# Fitting an antibody to a DUF4160 protein

A phenylalanine, its aromatic ring carried on a helix, was the most distinctive residue of this site on a bacterial DUF4160 domain-containing protein. The binder was an antibody Fv. All structures and changes in binding described here were predicted, not measured.

Target: MPRIKGIPGPYRFFFTSFDCIEPPHVHVERENKTCKFWLEPLGLARSHGFSARELNAIRRIIQTHRAIILEVWHEHCG

Starting antibody: VH: QVQLQESGPGLVKPSETLSLTCTVSGSPSKWASHHWVRQPPGKGLEGLGVISYSGKAYYNSALMSRVTISKDNSKSQVSLKMSSLTAADTAVYYCARNEPPEGKNVWGQGTTVTVSS VL: DIQMTQSPSSLSASLGDRVTISCSASQGIRDDLNWYQQKPDGTVKLLIYYASRLLSGVPSRFSGSGSGTDYTLTISSLQPEDIATYYCQQLHSSPVTFGGGTKLEIK

Predicted structure:
């Protein structure tokens, strides 16, 4: 699974090979917690284990790095 | 709302190539993926493949040597080609459209294909 | 490939019964699972997406649950129009695969 590099903090941002059948989104994980955010427009798709405070922090990180995340998405999916 | 219609021949001969077209009507999202699914008589649903919004196709591993899925956005069409037909390919063929994130999913009514001499 | 094992393969129940259909994946699929209804005339409709989200317009007697490898479709009170074959489908990884189906009949 390609990890998106250059995003600081404790979360891992990544794509999977089959993500391309859906609209632009990113997977986020930390330990046993996972979530998925749509990118256009930005919105929570699903979450397992993250608190609302954590999801708000993740949302802010995605907002800050949205351009690079979308660039990697299009490199990955076309 | 979005509607799908499969079209193509109802009867084809063994060893020939099946060509089916799925015509998409309505005002669909640009992010949709399209699936081809078949159902042999008395059997369950079998996925043949999916084509992404960007045109990337993913195939049933058992059939990938015989199946090609493509789309033509200018005609709002998704196509299936399947070569080297045998009687085992007799089935109802469906196209389906999936539009996350809203979970929208639409199926065509299906088209029956019989492979017989 | 992810194998989807669906049980039972057929089921007969009375009107008003609670009906449960199971779907098991050969590996974790992270709730990338749909439930479909196929009517006897061949019409296929989505009921549940992301394992538990009810599609708009689907009666509230339908619900989905589960996680990881094990998922369940429940009909809380069986109605005559629920005569159909039900399929699960994983969209977690290529190739997309379906369960074998559960044919539901009313006694």
């Amino acid at each position: 699974m390609p990890r998106i590099k250059g995003i600081p903090g404790p979360y891992r941002f990544f794509f999977t090979s089959f993500d391309c059948i859906e609209p632009p989104h990113v997977h986020v994980e930390r330990e046993n917690k996972t979530c998925k955010f749509w990118l256009e427009p930005l919105g929570l798709a699903r979450s397992h284990g993250f608190s609302a405070r954590e999801l708000n922090a993740i949302r802010r990180i995605i907002q800050t790095h949205r351009a690079i995340i979308l660039e990697v998405w299009h490199e990955h999916c076309g | 709302q979005v509607q799908l219609q499969e079209s193509g021949p109802g009867l084809v001969k063994p060893s020939e190539t099946l060509s089916l077209t799925c015509t998409v009507s309505g005002s669909p999202s640009k992010w949709a993926s399209h699936h081809w699914v078949r159902q042999p008589p008395g059997k369950g649903l079998e996925g043949l493949g999916v084509i992404s919004y960007s045109g990337k196709a993913y195939y049933n591993s058992a059939l990938m040597s015989r199946v090609t899925i493509s789309k033509d956005n200018s005609k709002s069409q998704v196509s299936l080609k399947m070569s080297s037909l045998t009687a085992a390919d007799t089935a109802v063929y469906y196209c389906a459209r999936n539009e996350p994130p809203e979970g929208k999913n639409v199926w065509g009514q299906g088209t029956t294909v019989t492979v017989s001499s | 490939d992810i194998q989807m094992t669906q049980s039972p393969s057929s089921l007969s129940a009375s009107l008003g019964d609670r009906v449960t259909i199971s779907c098991s994946a050969s590996q974790g699929i992270r709730d990338d699972l749909n439930w479909y209804q196929q009517k006897p005339d061949g019409t296929v409709k989505l009921l549940i997406y992301y394992a538990s989200r009810l599609l708009s317009g689907v009666p509230s007697r339908f619900s989905g649950s589960g996680s990881g490898t094990d998922y369940t479709l429940t009909i809380s009170s069986l109605q005559p129009e629920d005569i159909a074959t039900y399929y699960c489908q994983q969209l977690h990884s290529s190739p997309v695969t379906f369960g074998g189906g559960t044919k539901l009949e009313i006694k």

Numbering runs sequentially along each chain. Antibody residues are labelled heavy-chain or light-chain, and unlabelled residues are the target's. Each step altered the incumbent, the best design up to that point.

## Step 1

Heavy-chain H34D+S54R+G103A came with light-chain H92Y. Heavy-chain Ser54 had hydrogen-bonded to the Cys77 backbone, light-chain His92 had grazed Phe18, and the other two had no stable contact.

The predicted complex was much looser than the incumbent's. No reliable binding geometry emerged, so the cause could not be located.

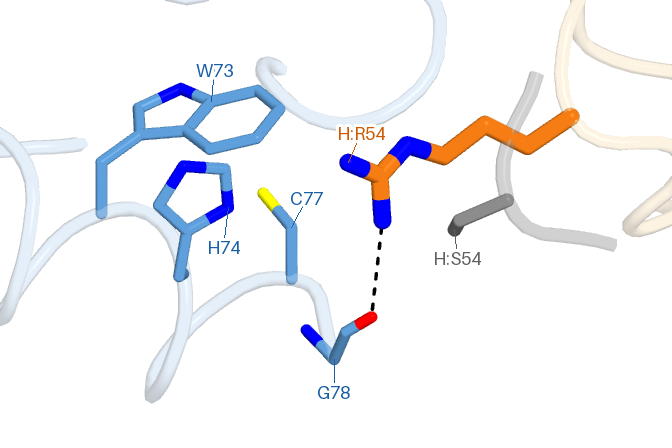
Heavy-chain S54R near Trp73, Cys77 and Gly78, with the old side chain gray, the new one orange and target residues blue. Dashes in these pictures mark polar contacts in a single prediction; the text counts only contacts that most of the models share.

## Step 2

Heavy-chain Y53H accompanied light-chain D32I+Y50L+S94Y. Heavy-chain Tyr53 had hydrogen-bonded to Trp73. Light-chain Asp32 had formed a salt bridge with Arg46, light-chain Tyr50 had hydrogen-bonded to Glu22, and light-chain Ser94 had rested on Phe18.

Predicted affinity fell sharply. The antibody could not be placed with confidence, perhaps because several polar contacts were disturbed at once.

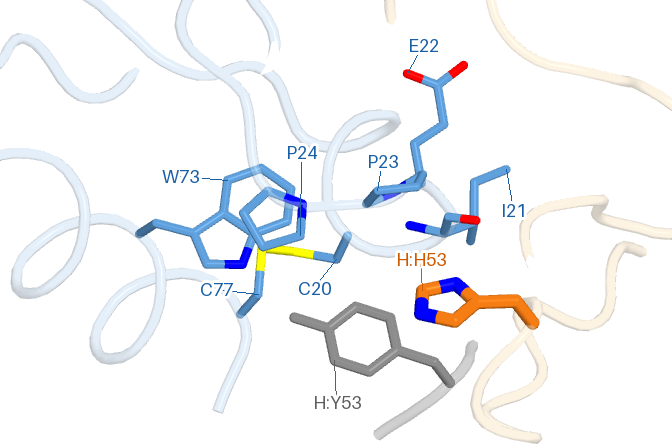
Heavy-chain Y53H beside Cys20 through Pro24, Trp73 and Cys77.

## Step 3

Light-chain D32N+Y50L replaced the salt-bridge partner of Arg46 and the hydrogen-bond partner of Glu22.

This variant was predicted to bind worse. The asparagine only brushed Arg46, while the leucine packed against it. The antibody shifted, losing heavy-chain hydrogen bonds to Trp73 and Cys77. Nonpolar packing apparently did not repay the loss of a charge and a hydroxyl.

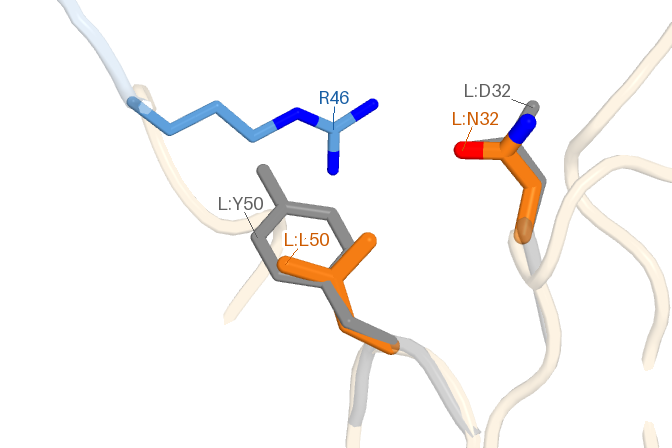
Light-chain Y50L+D32N near Arg46, with the old binder overlaid on the new pose.

## Step 4

Light-chain Y49D changed a framework tyrosine that had no stable contact with the target.

Predicted binding improved, and the variant became the incumbent. The aspartate made no contact either. Elsewhere, heavy-chain Trp31 reached His74, heavy-chain Tyr53 bonded to the Gly78 backbone and heavy-chain Pro101 met Pro23, while light-chain Arg53 released the Ala45 backbone. Any benefit was presumably indirect.

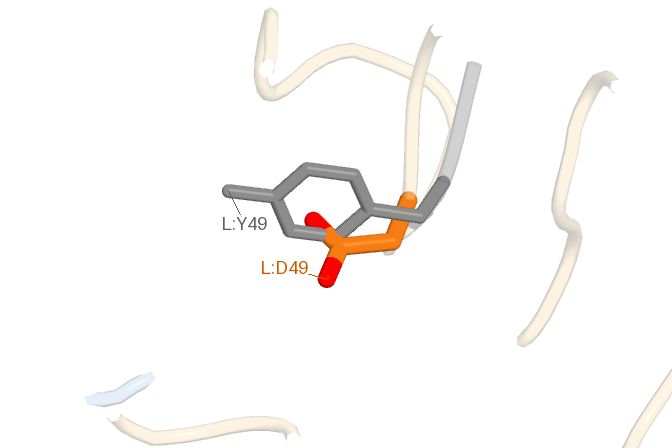
Light-chain Y49D, with no target residue close enough to draw.

## Step 5

Light-chain H92Y+S93T enlarged two CDR-L3 residues that had grazed Phe18.

Relative to the incumbent, the pair seemed to strongly disfavor complex formation in the model. Both new residues still only grazed Phe18, and heavy-chain Tyr53 lost its bond to Gly78. These small differences did not explain so large a drop.

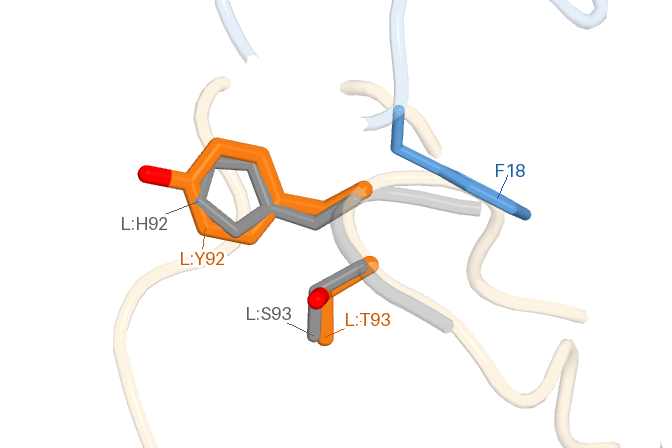
Light-chain H92Y+S93T beside Phe18.

## Step 6

Heavy-chain S52G+S54D+P101Y joined light-chain Y50F. Heavy-chain Ser52 had brushed Cys20 and Ile21, heavy-chain Ser54 had engaged Cys77 and Gly78, and heavy-chain Pro101 had packed on Pro23 and Trp38. Light-chain Tyr50 had bonded to Glu22 and touched Trp38.

The modelled complex was looser than the incumbent's. The new tyrosine kept the proline's packing and bonded to the Glu40 backbone, but the glycine and aspartate hardly touched the target. The pose shifted, putting the new phenylalanine against Arg46 and Ser47 and light-chain Arg30 near the like-charged Arg12. Lost hydrogen bonds, including those to Glu22 and Cys77, may have outweighed the gain.

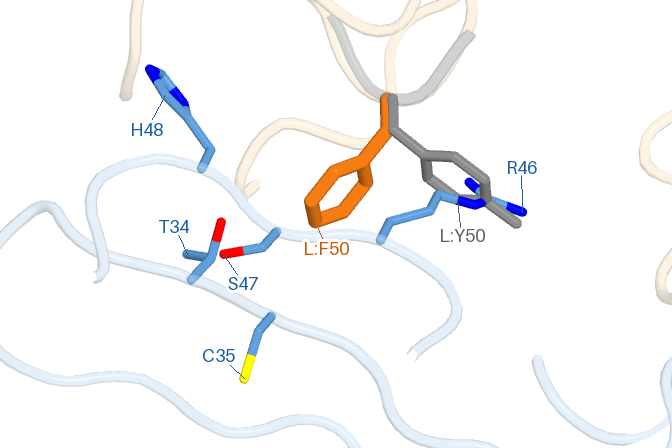
Light-chain Y50F near Thr34, Arg46 and Ser47, with the old binder overlaid on the new pose.

## Step 7

Heavy-chain P101R+G103K put two positive charges into CDR-H3. The proline had packed on Pro23 and Trp38, and the glycine had no stable contact.

Predicted affinity rose, and both substitutions were carried forward. The arginine lay against Trp38 and Pro41 and hydrogen-bonded to the backbones of Glu40 and Pro41, while the lysine stayed free. Light-chain Tyr50 also left Trp38 and bonded to Lys36. Arginine's long stem and hydrogen-donating tip plausibly suited an aromatic ring bordered by backbone carbonyls, although this step could not apportion credit.

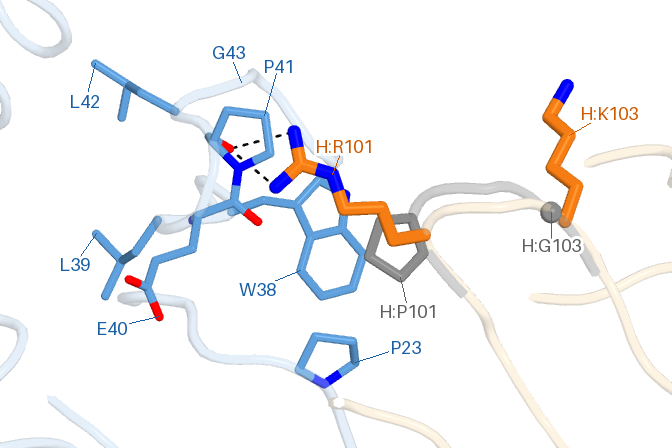
Heavy-chain P101R+G103K near Pro23, Trp38, Glu40 and Pro41.

## Step 8

Heavy-chain S54R was tried alone, replacing the serine that had bonded to the Cys77 backbone and packed on Gly78.

The variant was computed to bind worse. Arginine bonded to the Gly78 backbone instead. CDR-H2 gained packing along Ile21 to Pro23, but heavy-chain Trp31 lost Glu40 and His74, and heavy-chain Ser33 lost its bond to the Ile21 backbone. In this pose, the longer side chain seemed to fit at CDR-H1's expense.

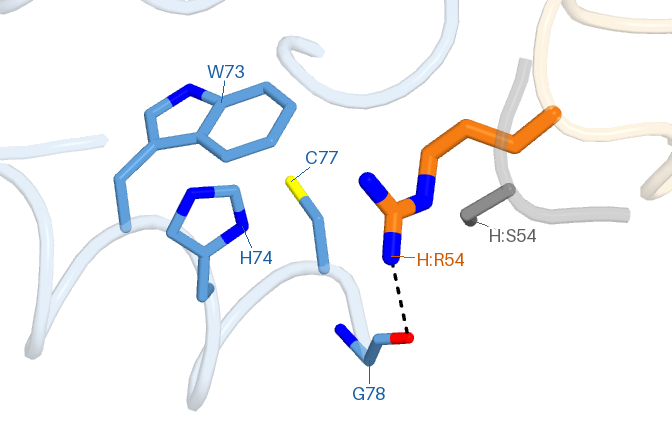
Heavy-chain S54R beside Trp73, His74, Cys77 and Gly78.

## Step 9

Heavy-chain Y53G came with light-chain R30A+D32N+S94P. Heavy-chain Tyr53 had bonded to Trp73 and the Gly78 backbone. The light-chain Arg30 backbone had bonded to Arg46, light-chain Asp32 by now only grazed that residue, and light-chain Ser94 had packed on Phe18.

Predicted binding was severely impaired. The proline kept the Phe18 contact, but the other three positions lost hold of the target. Removing anchors from both chains was the likely cause.

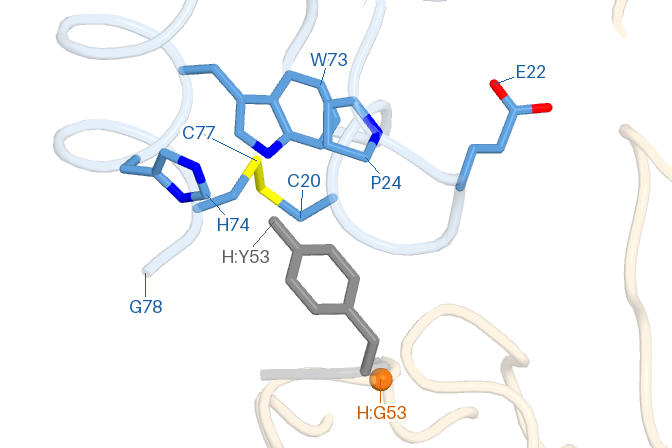
Heavy-chain Y53G near Pro24, Trp73 and Gly78.

## Step 10

Heavy-chain Y53M and light-chain D32T replaced the tyrosine bonded to Trp73 and Gly78 and the aspartate grazing Arg46.

The pair appeared to disfavor the modelled complex. Neither new residue made a stable contact, and heavy-chain Trp31 lost Glu40 and His74. Methionine offered bulk without a ring or hydroxyl, which may have mattered, although the threonine could have contributed.

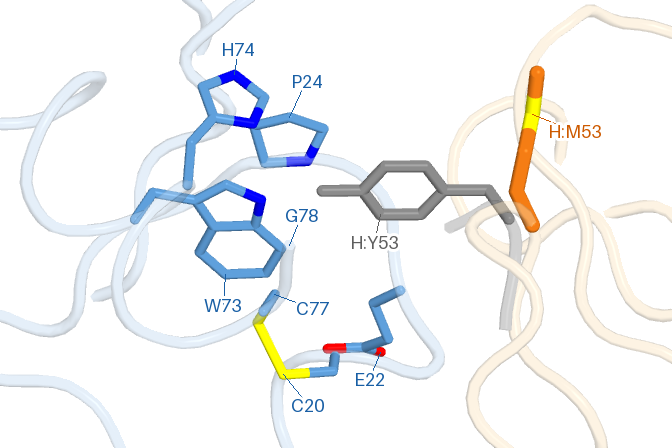
Heavy-chain Y53M near Pro24, Trp73 and Gly78.

## Step 11

Heavy-chain R101P restored the original proline while retaining heavy-chain Lys103. The arginine had packed on Trp38 and Pro41 and bonded to the Glu40 and Pro41 backbones.

The predicted complex was looser than the incumbent's. Proline packed on Pro23 and Trp38 but could donate no hydrogen bond. This reversal isolated a benefit from the arginine, probably through its backbone partners.

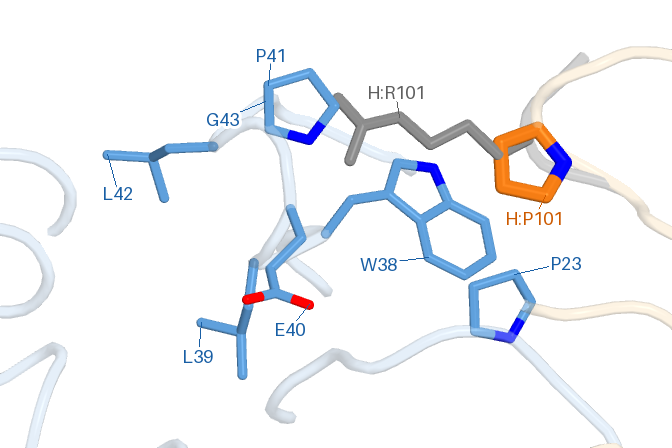
Heavy-chain R101P near Pro23, Trp38, Glu40 and Pro41.

## Step 12

Heavy-chain V50I added one carbon to a valine packed against Phe18 and Ile21.

Computed affinity fell. Isoleucine kept Ile21 but lost Phe18, and CDR-H1 lost its His74 contact and its bond to Ile21. This hydrophobic patch seemed to have little room for extra bulk.

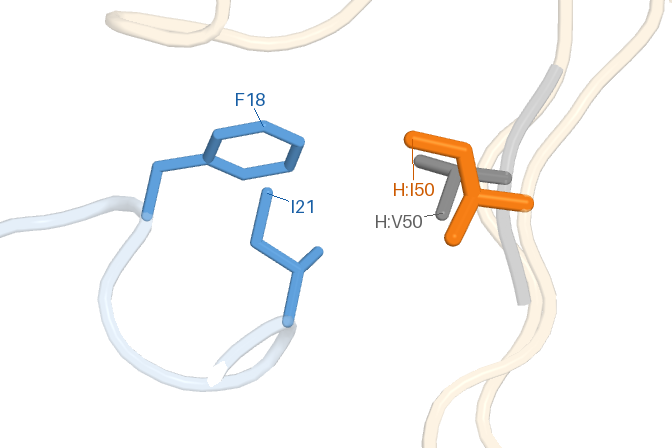
Heavy-chain V50I beside Phe18 and Ile21.

## Step 13

Light-chain V96F replaced another valine that had packed on Phe18.

The variant was predicted to bind far worse. The new ring met Ile21 instead of Phe18, heavy-chain Val50 also lost Phe18, and heavy-chain Ser33 lost its bond to Ile21. The ring probably crowded space that the target's own phenylalanine had filled.

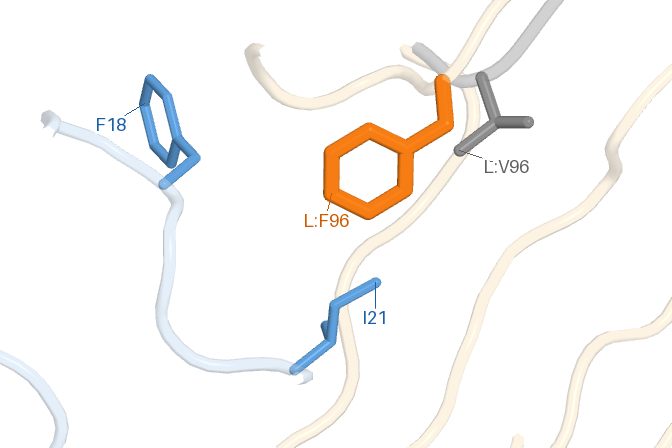
Light-chain V96F beside Phe18 and Ile21.

## Step 14

Heavy-chain Y53K+R101Y replaced the tyrosine bonded to Trp73 and Gly78 and the arginine that had engaged Trp38, Glu40 and Pro41.

Modelled binding was impaired. The lysine found no stable partner. The new tyrosine packed on Pro23 and Trp38 and bonded to the Glu40 backbone, but missed Pro41. Both positions had given up hydrogen bonds, so either could have been responsible.

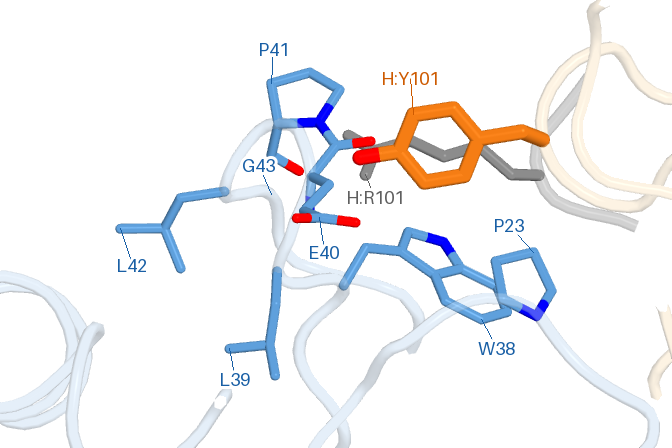
Heavy-chain R101Y near Pro23, Trp38, Glu40 and Pro41.

## Step 15

Heavy-chain S54R+E102S accompanied light-chain D49Y+L55Q. Only heavy-chain Ser54 had touched the target, at Cys77 and Gly78.

The set was predicted to disfavor complex formation strongly. None of the new residues made a stable contact, and heavy-chain Ser33 and Val50 both lost Ile21. Undoing step 4 and removing two negative charges may have compounded the loss of the serine's contacts.

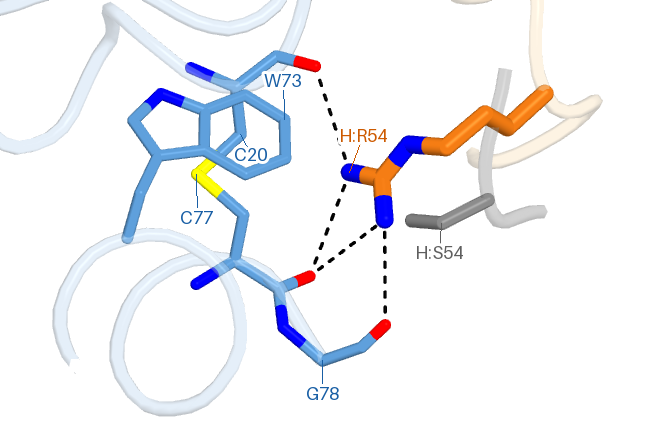
Heavy-chain S54R near Cys20, Trp73, Cys77 and Gly78.

## Step 16

Heavy-chain S54R joined light-chain R30S+R53E+S94T. Heavy-chain Ser54 had engaged Cys77 and Gly78. Light-chain Arg30 had bonded through its backbone to Arg46, light-chain Arg53 had no stable contact, and light-chain Ser94 had packed on Phe18.

The predicted complex was tighter, and this variant became the incumbent. The pose shifted. Heavy-chain Arg54 bonded to the Cys20 backbone, light-chain Ser30 to Glu29 and light-chain Thr94 to Ser17. Light-chain Glu53 bonded to the Ser47 backbone and formed a salt bridge with Arg46, as did light-chain Asp49. Heavy-chain Trp31 gave up Pro24, Glu40 and His74.

A more acidic light chain plausibly complemented Arg46, but no substitution could be credited individually. Heavy-chain S54R, unfavorable alone, apparently depended on its company.

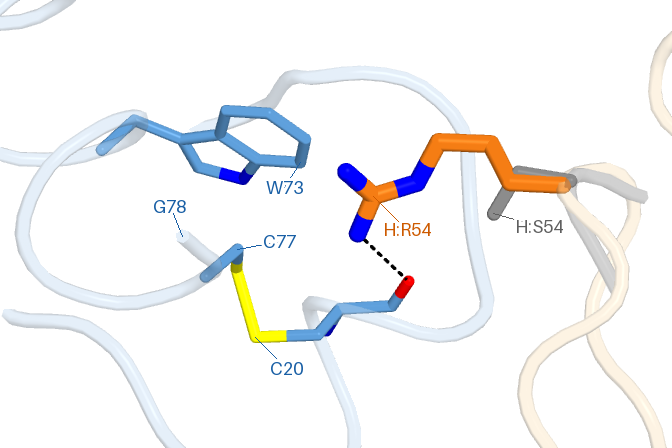
Heavy-chain S54R near Cys20, Trp73 and Cys77, with the old binder overlaid on the new pose.

## Step 17

Light-chain S30R+D49Y+L55A+T94S replaced the serine bonded to Glu29, the aspartate paired with Arg46, a leucine without stable contact and the threonine bonded to Ser17.

Predicted affinity fell steeply. The arginine packed on Phe14 and formed a salt bridge with Glu29, but the tyrosine and alanine made no stable contact, and the new serine rested on Phe18. Heavy-chain Pro100 also lost its backbone bond to Arg46. The new charge pair probably could not offset the losses at Arg46 and Ser17.

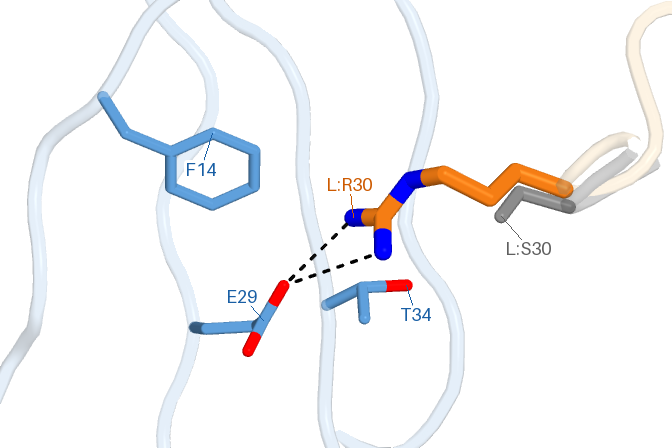
Light-chain S30R near Phe14, Glu29 and Thr34, with the old binder overlaid on the new pose.

## What the target wanted

The best design came from step 16, carrying heavy-chain S54R+P101R+G103K and light-chain R30S+Y49D+R53E+S94T. It was predicted to bind far better than the starting antibody, with a confidently modelled interface.

Final antibody: VH: QVQLQESGPGLVKPSETLSLTCTVSGSPSKWASHHWVRQPPGKGLEGLGVISYRGKAYYNSALMSRVTISKDNSKSQVSLKMSSLTAADTAVYYCARNEPREKKNVWGQGTTVTVSS VL: DIQMTQSPSSLSASLGDRVTISCSASQGISDDLNWYQQKPDGTVKLLIDYASELLSGVPSRFSGSGSGTDYTLTISSLQPEDIATYYCQQLHSTPVTFGGGTKLEIK

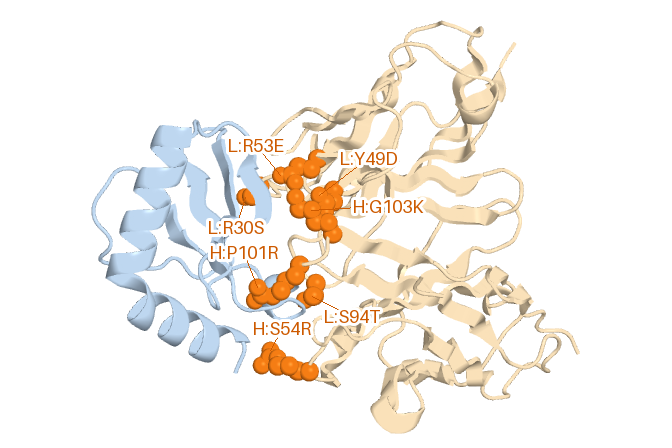
The whole final complex, with the target pale blue, the binder pale orange and side chains that differ from the start as orange spheres.

The predictions favored compact hydrophobic residues around Phe18 and Ile21, particularly valine at heavy-chain 50 and light-chain 96. Beside Trp38 and the Glu40 backbone, they favored arginine at heavy-chain 101, which could both pack and donate hydrogen bonds.

Arg46 was best served by acidic residues at light-chain 49 and 53. Heavy-chain Lys103 also ended up near it, but that like-charged neighbor had no demonstrated benefit. Small hydroxyl-bearing residues at light-chain 30 and 94 met Glu29 and Ser17, and heavy-chain Arg54 met Cys20, all favored only as part of a combination.

The best design retained heavy-chain Tyr53 along Ile21 to Pro23, light-chain Asp32 paired with Lys36, and light-chain Tyr50 against the strands bearing Thr34 and Arg46. Every variant replacing one of them fared worse, though always alongside other substitutions. Overall, the predictions favored keeping those residues and avoiding extra bulk near Phe18, tyrosine at light-chain 49 and proline at heavy-chain 101.